# Fitting a nanobody to a Finegoldia ATPase-domain protein

The target is a histidine kinase/HSP90-like ATPase domain-containing protein from Finegoldia, possibly a single domain of it.

Target sequence: MEEFRLSFQNEKENVSLIRLSASFIAMKCGFSVDDIEDIKLCASECLNLQRNRSKIIDCTMTIDDESLTLIFKLDGFNPRENNEKDKISEMIIQSLMDEYEINGSEIKVIKNRK

Its site is mostly helical and mixes charged, polar and hydrophobic side chains. The binder is a 120-residue nanobody (VHH) that starts without a reliably modelled position on the target.

Starting design: QVQLVESGGGLVQPGGSLRLSCAASGFRLGQQISTWVRQAPGKGPEWIAVILPSGSTSRTDSTKGRFTISRDNAKNTLYLQMTSLKPEDTALYYCAKIDLDDGVDYEIYRGPGTQVTVSS

Predicted complex (target, then binder):
């Protein structure tokens, strides 16, 4: 099991950091090109869910024999609002990943190895 | 230029079925995220379903599995198959494409919509 941690300001120009990191890690672990694209897009949507809610992006990526897991911390997060853009982001994430969970403290997504 | 044109709406009785179509031009549906949205009078927009370039889909729980999104890449056309229609499904239905460029704000392109009215 390997673990990678990223922390950076929640600014638009920094979105590439999460996308590049997730892509590199997924490639190292032998995910297919299509799965890597899914993981990259999922990471972007997880940041979209945090826009206007978190000032710091804190993401942990964990790799084991079966899956890649991304966990985004929601520190300083306001209670979830029934926002239509948030609903579409969640629907996109659910289409991309094998597991998705959000609660008051984190967003968790999992992509299984095929 | 990007263009989306919906069709297939109309008046239908409760319990009926409709298939909505969305003809796309200026881009390839198979290379973008596509979605159906509906808006009833006096209500906010409701996202119904999405389909990814891969063909993977997700849909809102509120329609309880009665609506299915699909895509025909050869015809560059998006579909919404609606079954067991109810009066509360009455709304203007839009298709939209969503560009997720570099994780910034969505670029959402919508068509003019097609009206679905479910009434006796």
């Amino acid at each position: 099991m390997e673990e990678f941690r990223l922390s950076f300001q929640n600014e638009k120009e920094n979105v590439s950091l999460i996308r590049l990191s997730a892509s590199f890690i997924a490639m190292k672990c032998g995910f297919s090109v299509d799965d890597i694209e899914d993981i990259k897009l999922c990471a972007s949507e997880c940041l979209n869910l945090q826009r206007n809610r978190s000032k710091i992006i804190d993401c942990t990526m964990t790799i084991d024999d079966e899956s890649l897991t991304l966990i985004f911390k929601l520190d300083g997060f306001n209670p979830r609002e029934n926002n239509e853009k948030d609903k579409i982001s969640e629907m996109i994430i659910q289409s991309l990943m094998d597991e998705y969970e959000i609660n008051g403290s984190e967003i968790k997504v999992i992509k299984n190895r095929k | 230029q990007v263009q989306l044109v919906e069709s297939g709406g109309g008046l239908v009785q409760p319990g009926g079925s409709l298939r909505l179509s969305c003809a796309a031009s200026g881009f390839r549906l198979g290379q973008q995220i596509s979605t159906w949205v509906r808006q009833a009078p006096g209500k906010g927009p409701e996202w119904i379903a999405v389909i990814l370039p891969s063909g993977s889909t997700s849909r809102t729980d509120s329609t309880k599995g009665r609506f299915t999104i699909s895509r025909d890449n050869a015809k560059n056309t998006l579909y919404l198959q609606m079954t067991s229609l109810k009066p509360e499904d009455t709304a203007l239905y839009y298709c939209a494409k969503i560009d997720l460029d570099d994780g910034v704000d969505y670029e959402i392109y919508r068509g003019p919509g097609t009206q679905v009215t479910v009434s006796s």

All structures and shifts in binding here are predictions, not measurements. Residues are numbered sequentially along each chain, rather than by an antibody scheme. Each variant is compared with the working design, the best one up to that point.

## 1. L52Q

Q: What is your call on L52Q in CDR2: keep, cut, or indifferent?

A: Keep; predicted binding improves. The nanobody now takes a defined position, with Q52 hydrogen-bonding to target S95 and resting against target S95 and L96. Glutamine may suit this meeting of polar and hydrophobic surface, though there are no trustworthy leucine contacts for comparison. L52Q enters the working design.

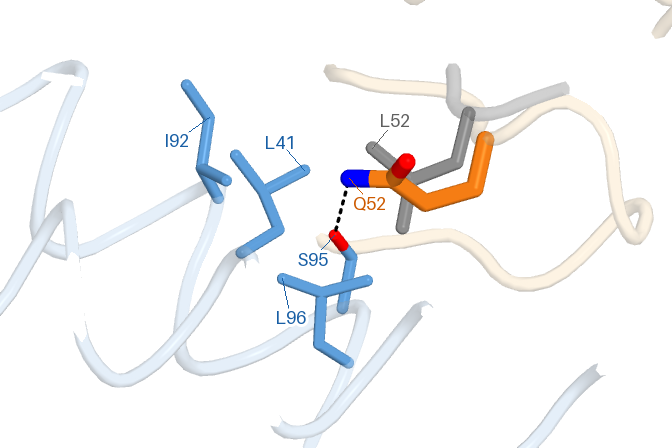
L52Q beside target L41, I92, S95 and L96, with the old side chain gray, the new one orange and target residues blue. The close-ups each come from a single predicted structure, whose polar contacts are dashed; the discussion ignores those that don't recur across predictions.

## 2. Y106D

Q: Is Y106D in CDR3 a help, a hindrance, or neither for predicted binding?

A: A large hindrance. Y106 lies against target I88, whereas with aspartate the nanobody can no longer be placed reliably. Aspartate gives up the ring's hydrophobic surface and may be repelled by nearby target E45. The change is dropped.

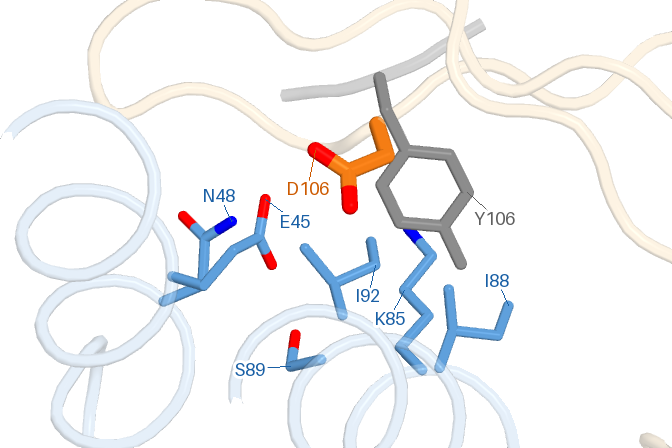
Y106D with target E45, N48, K85 and I88.

## 3. R59Y

Q: Would R59Y in CDR2 be preferred over the working design for engaging the target?

A: No; neither is predicted to bind better. Arginine and tyrosine both only graze target M91, which suggests that this position is too peripheral for the swap of a charge for a ring to matter. R59 stays.

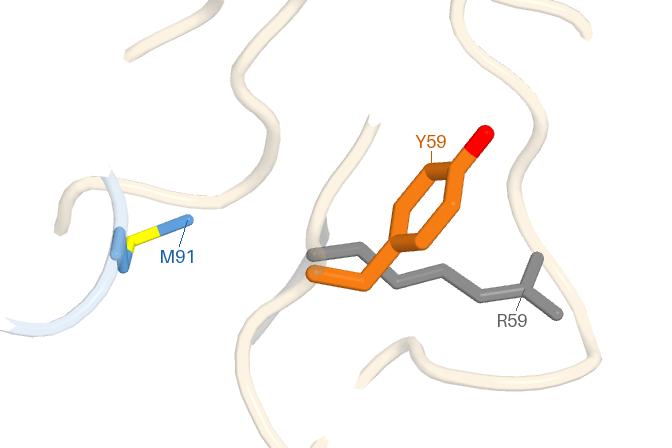
R59Y with target M91.

## 4. Y106H

Q: Is the CDR3 variant Y106H a poorer binder than the working design?

A: No, it is predicted to be a far better one. Where tyrosine leans on target I88, histidine sits against target E45 and hydrogen-bonds to it. A compact ring that can donate a hydrogen bond plausibly suits this carboxylate, which would also account for the poor showing of aspartate. Y106H is carried forward.

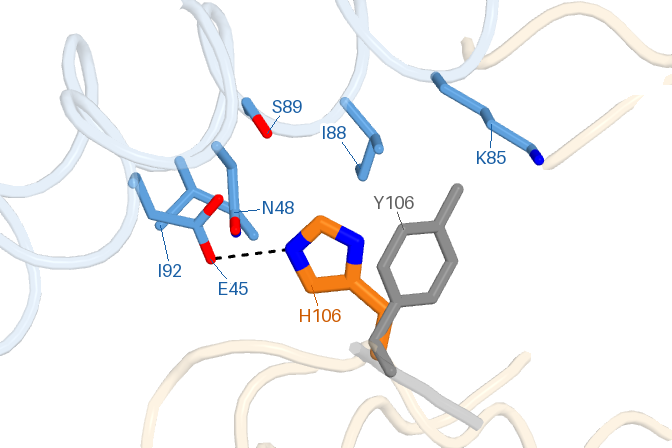
Y106H with target E45, N48, K85 and I88.

## 5. V104N

Q: Suppose V104N were present in CDR3. Would the nanobody become a poorer binder?

A: No, it is predicted to be about as good as before. Valine contacts target K12 and V15. Asparagine keeps V15, trades K12 for target S44, and hydrogen-bonds to the S44 backbone. It also bonds to target N48 through both side chain and backbone. These bonds may only repay the cost of taking an amide out of water. V104 stays.

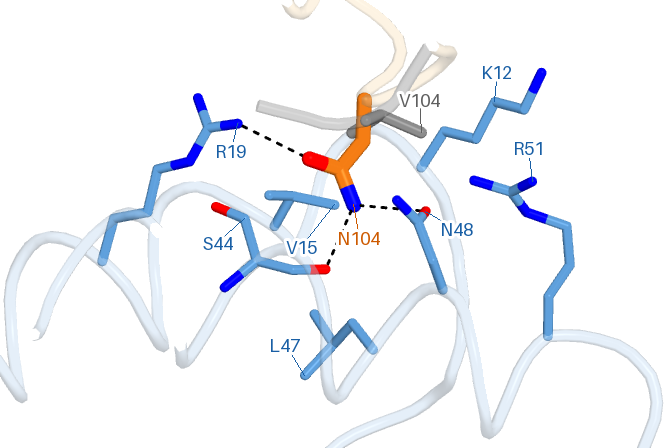
V104N with target K12, V15, S44 and N48.

## 6. G103Y

Q: Give your call on G103Y in CDR3: keep, cut, or indifferent?

A: Cut; computed binding worsens. Glycine skims target R19, S44 and N48. Tyrosine only brushes target K12 and V15, and neighbouring binder V104 loses its contact with K12. The bulky ring seems to displace the loop without finding a useful surface of its own.

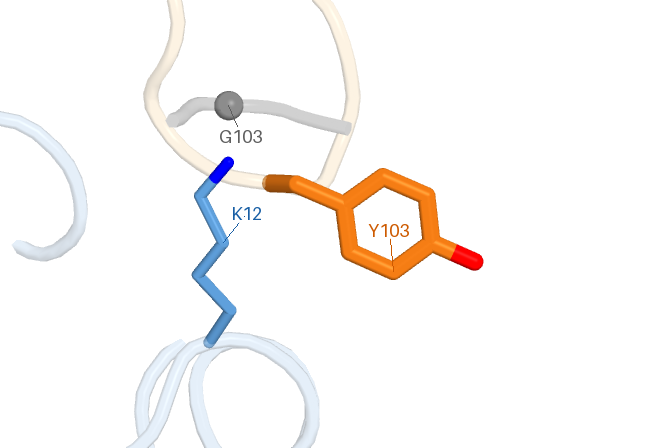
G103Y with target K12, the old binder overlaid on the new pose.

## 7. G103D

Q: What is your verdict on G103D: a help, a hindrance, or neither?

A: A hindrance to predicted binding. Glycine's light contacts with target R19, S44 and N48 give way to no lasting contact at all. Target K12 also loses both its contact with binder V104 and its salt bridge to binder D105. Since two very different side chains disturb the neighbours, the loop probably depends on glycine's small size or backbone freedom. G103 stays.

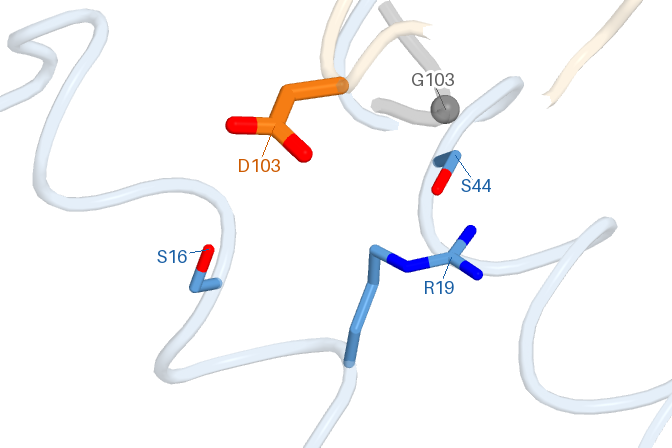
G103D with target S16, R19 and S44.

## 8. S58Q

Q: Would the CDR2 variant S58Q be preferred over the working design?

A: No, the working design is predicted to bind better. S58 hydrogen-bonds to the backbone of target M91 and nestles against target Q94 and S95. Glutamine touches all three but lacks the bond, probably because its polar end extends too far to meet the backbone. S58 stays.

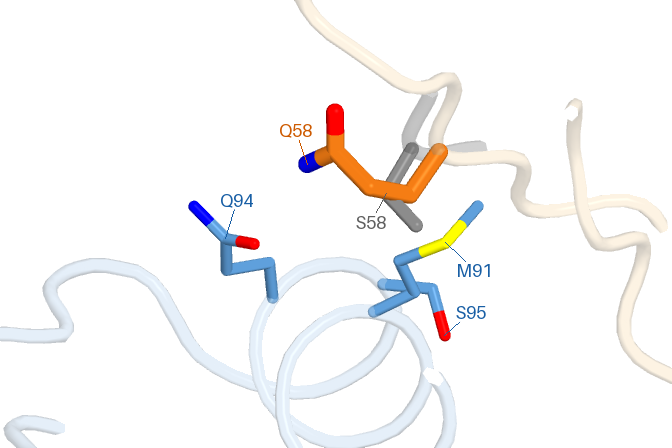
S58Q with target M91, Q94 and S95.

## 9. Q32A

Q: Is the CDR1 variant Q32A a poorer binder than the working design?

A: No, it is modelled as roughly equivalent. Neither side chain holds a persistent contact with the target, so trimming this one appears to cost little. A new hydrogen bond from the backbone of binder V104 to target R51 brings no evident benefit. Q32 stays.

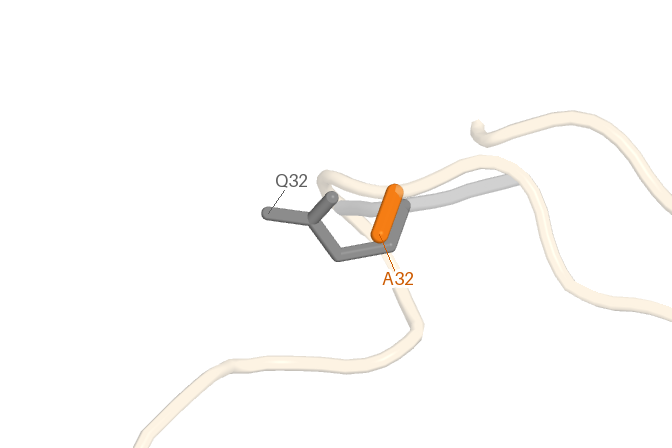
Q32A, with no target residue near enough to draw.

## 10. S56G

Q: Suppose CDR2 carried S56G. Would the nanobody become a poorer binder?

A: No, it is predicted to become a better one. Both residues merely brush target S95, so their own contacts do not explain the gain. Elsewhere, binder W47 gains contact with target K87, and binder S58 with target M91. Glycine may let the loop turn in a way that seats this face more closely. S56G is carried forward.

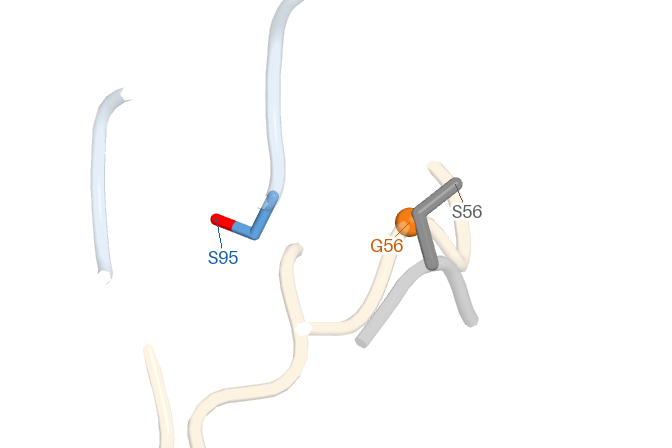
S56G with target S95.

## 11. V50M

Q: Keep, cut, or indifferent: what is your call on V50M in CDR2?

A: Cut; predicted binding worsens. Valine touches target M91, while methionine also reaches target I88 and I92. Binder I33 and H106 pick up contacts with I92 and I88, respectively. However, binder framework residue W47 loses its hydrogen bond to the target E84 backbone and its contacts with target K87 and M91. The longer side chain appears to crowd out a more valuable neighbour.

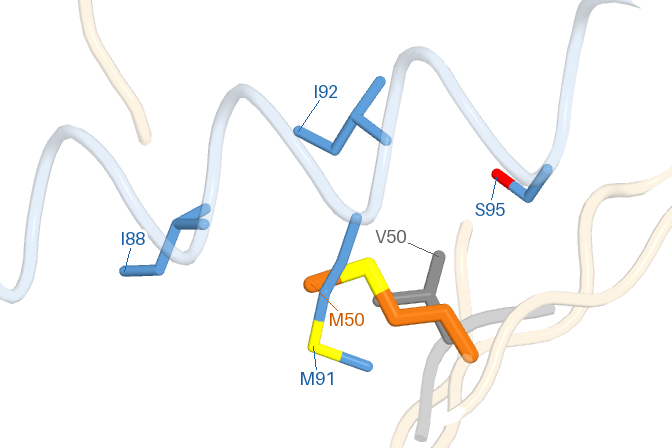
V50M with target I88, M91, I92 and S95.

## 12. S58V

Q: Is S58V in CDR2 a help, a hindrance, or neither?

A: A severe hindrance to predicted binding. Serine bonds to the target M91 backbone and fits against target M91, Q94 and S95; with valine, no dependable binding arrangement emerges. Valine is branched and has no hydroxyl. Together with S58Q, this suggests that the spot needs a side chain both small and able to hydrogen-bond. S58 stays.

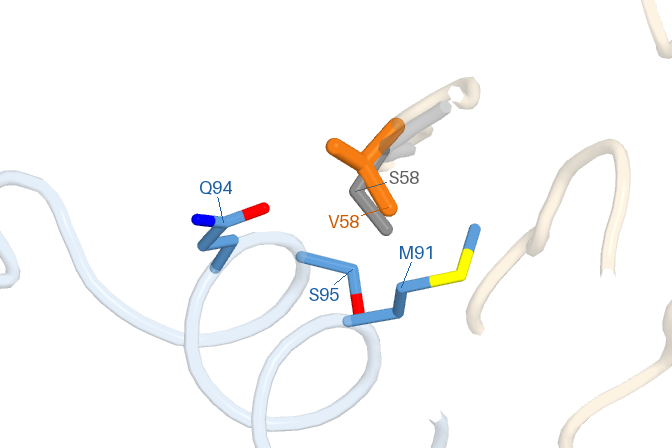
S58V with target M91, Q94 and S95.

## 13. I98F

Q: Would I98F in CDR3 be preferred over the working design?

A: No, the working design is predicted to bind far better. Both side chains rest on target I88. Binder D102 even gains contact with target R19 and a backbone hydrogen bond to target S44, while the binder G103 backbone bonds to target N48. These contacts do not explain the loss, though a rigid ring might fit poorly at the base of the loop. I98 stays.

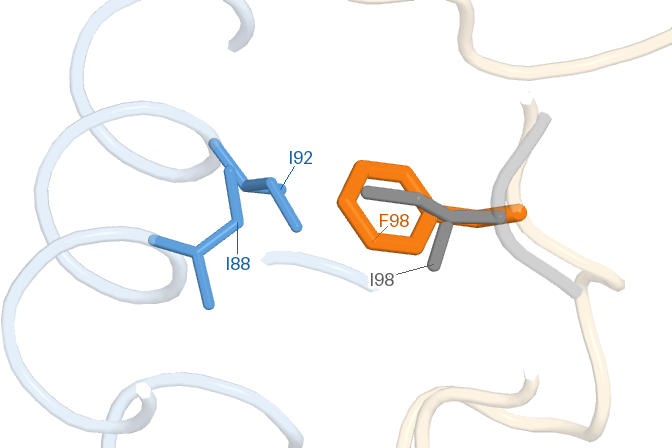
I98F with target I88 and I92.

## 14. V104N

Q: With G56 now in place, is the V104N variant a poorer binder than the working design?

A: No, its predicted binding is about equal. Valine here touches target V15 and bonds through its backbone to target N48. Asparagine keeps both, contacts target S44, and adds hydrogen bonds to N48 and the S44 backbone. Binder I33 also meets target L41 and I92, and binder S54 bonds to target D38. Again the extra contacts bring no net gain, and V104 stays.

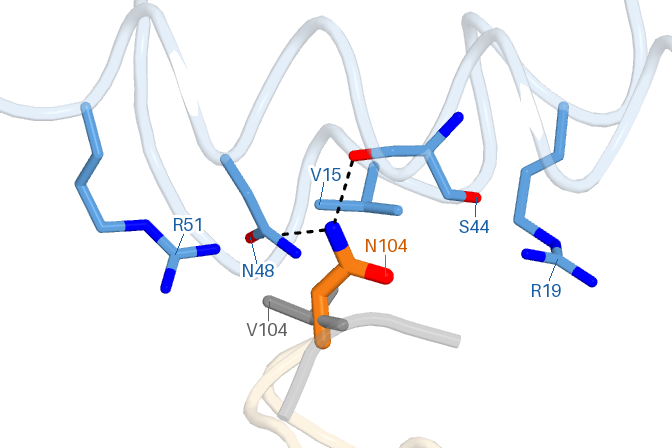
V104N with target V15, R19, S44, N48 and R51.

## 15. Q52V

Q: Suppose Q52V were present in CDR2. Would the nanobody become a poorer binder?

A: No, it is expected to be a better one. Valine gives up glutamine's hydrogen bond to target S95 but stays against target S95 and L96. Binder I33 gains contact with target L41 and I92, and binder V50 with I92. Because leucine fares worse than glutamine in variant 1, hydrophobicity alone is an unlikely cause; valine's compact shape may let the surfaces close together. Q52V is carried forward.

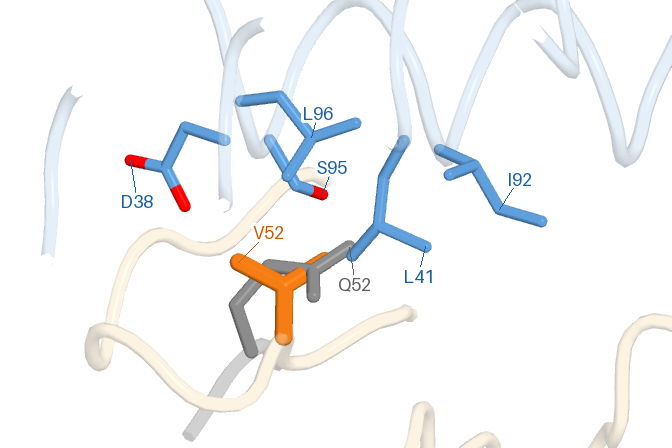
Q52V with target D38, L41, I92, S95 and L96.

## 16. G56S

Q: What is your call on G56S, which returns serine to this CDR2 position: keep, cut, or indifferent?

A: Cut; predicted binding worsens sharply. Either residue only grazes target S95, but three other interactions disappear: binder I33 with target L41, binder W47 with target K87, and the hydrogen bond from binder S54 to target D38. As in variant 10, glycine seems to act through loop shape.

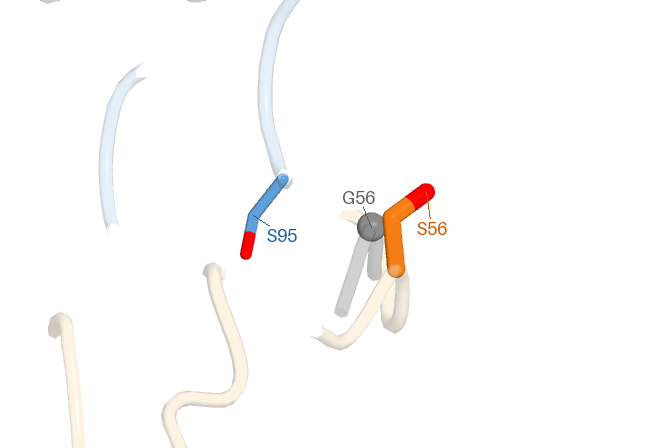
G56S with target S95.

## 17. H106Y

Q: What is your verdict on H106Y, which returns tyrosine to CDR3: a help, a hindrance, or neither?

A: A hindrance to computed binding. Histidine lies against target E45 and hydrogen-bonds to it and to target N48, whereas tyrosine leans on target K85. Binder L100 gains contact with E45, and binder W47 swaps close packing with target E84 for a hydrogen bond. Binder I33 loses target L41, and the binder G103 backbone loses its bond to target S44. Tyrosine is probably too long to take over histidine's polar partners. H106 stays.

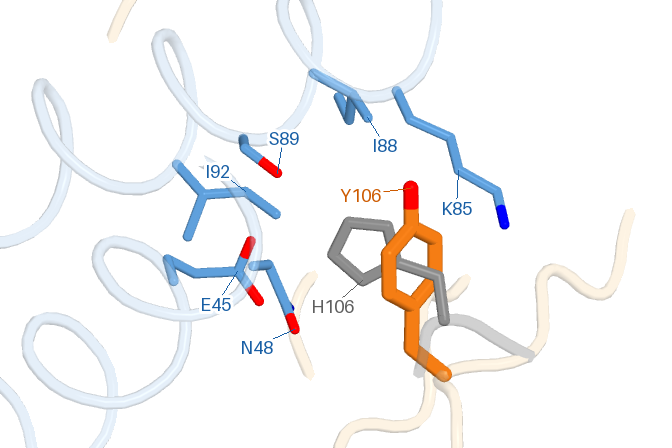
H106Y with target E45, N48, K85 and I88.

## The resulting design

The best design overall is variant 15, which differs from the start by L52V, S56G and Y106H. It is predicted to bind far better than the starting design, and its interface is modelled with confidence.

Final design: QVQLVESGGGLVQPGGSLRLSCAASGFRLGQQISTWVRQAPGKGPEWIAVIVPSGGTSRTDSTKGRFTISRDNAKNTLYLQMTSLKPEDTALYYCAKIDLDDGVDHEIYRGPGTQVTVSS

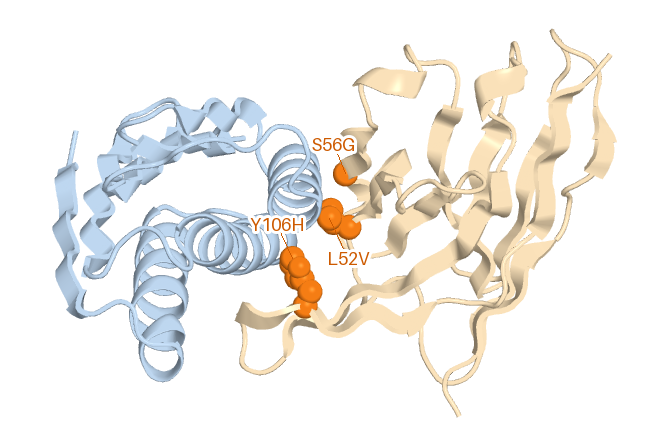
The whole final complex, with the target pale blue, the binder pale orange and the side chains that differ from the start as orange spheres.

## What this target wants from a binder

The predictions favor a close hydrophobic fit along the target helix bearing I88, M91, I92 and L96. Binder framework residue W47 covers part of it, and the aliphatic I33, V50, V52 and I98 cover the rest.

They also favor well-placed polar groups: histidine at binder 106 for target E45 and N48, and serine at binder 58 for the target M91 backbone and S95. Binder S54, T60 and D105 pair with target D38, K87 and K12, respectively, though no variant tests them directly. Glycine is preferred at binder 56 and 103, probably for loop shape, while binder 32, 59 and 104 tolerate the changes tried.

The predictions argue against extra bulk at binder 50 and 98, aspartate or tyrosine at 106, and replacing S58 or either glycine. Added contacts alone are a poor guide, especially when they cost a neighbouring residue its own.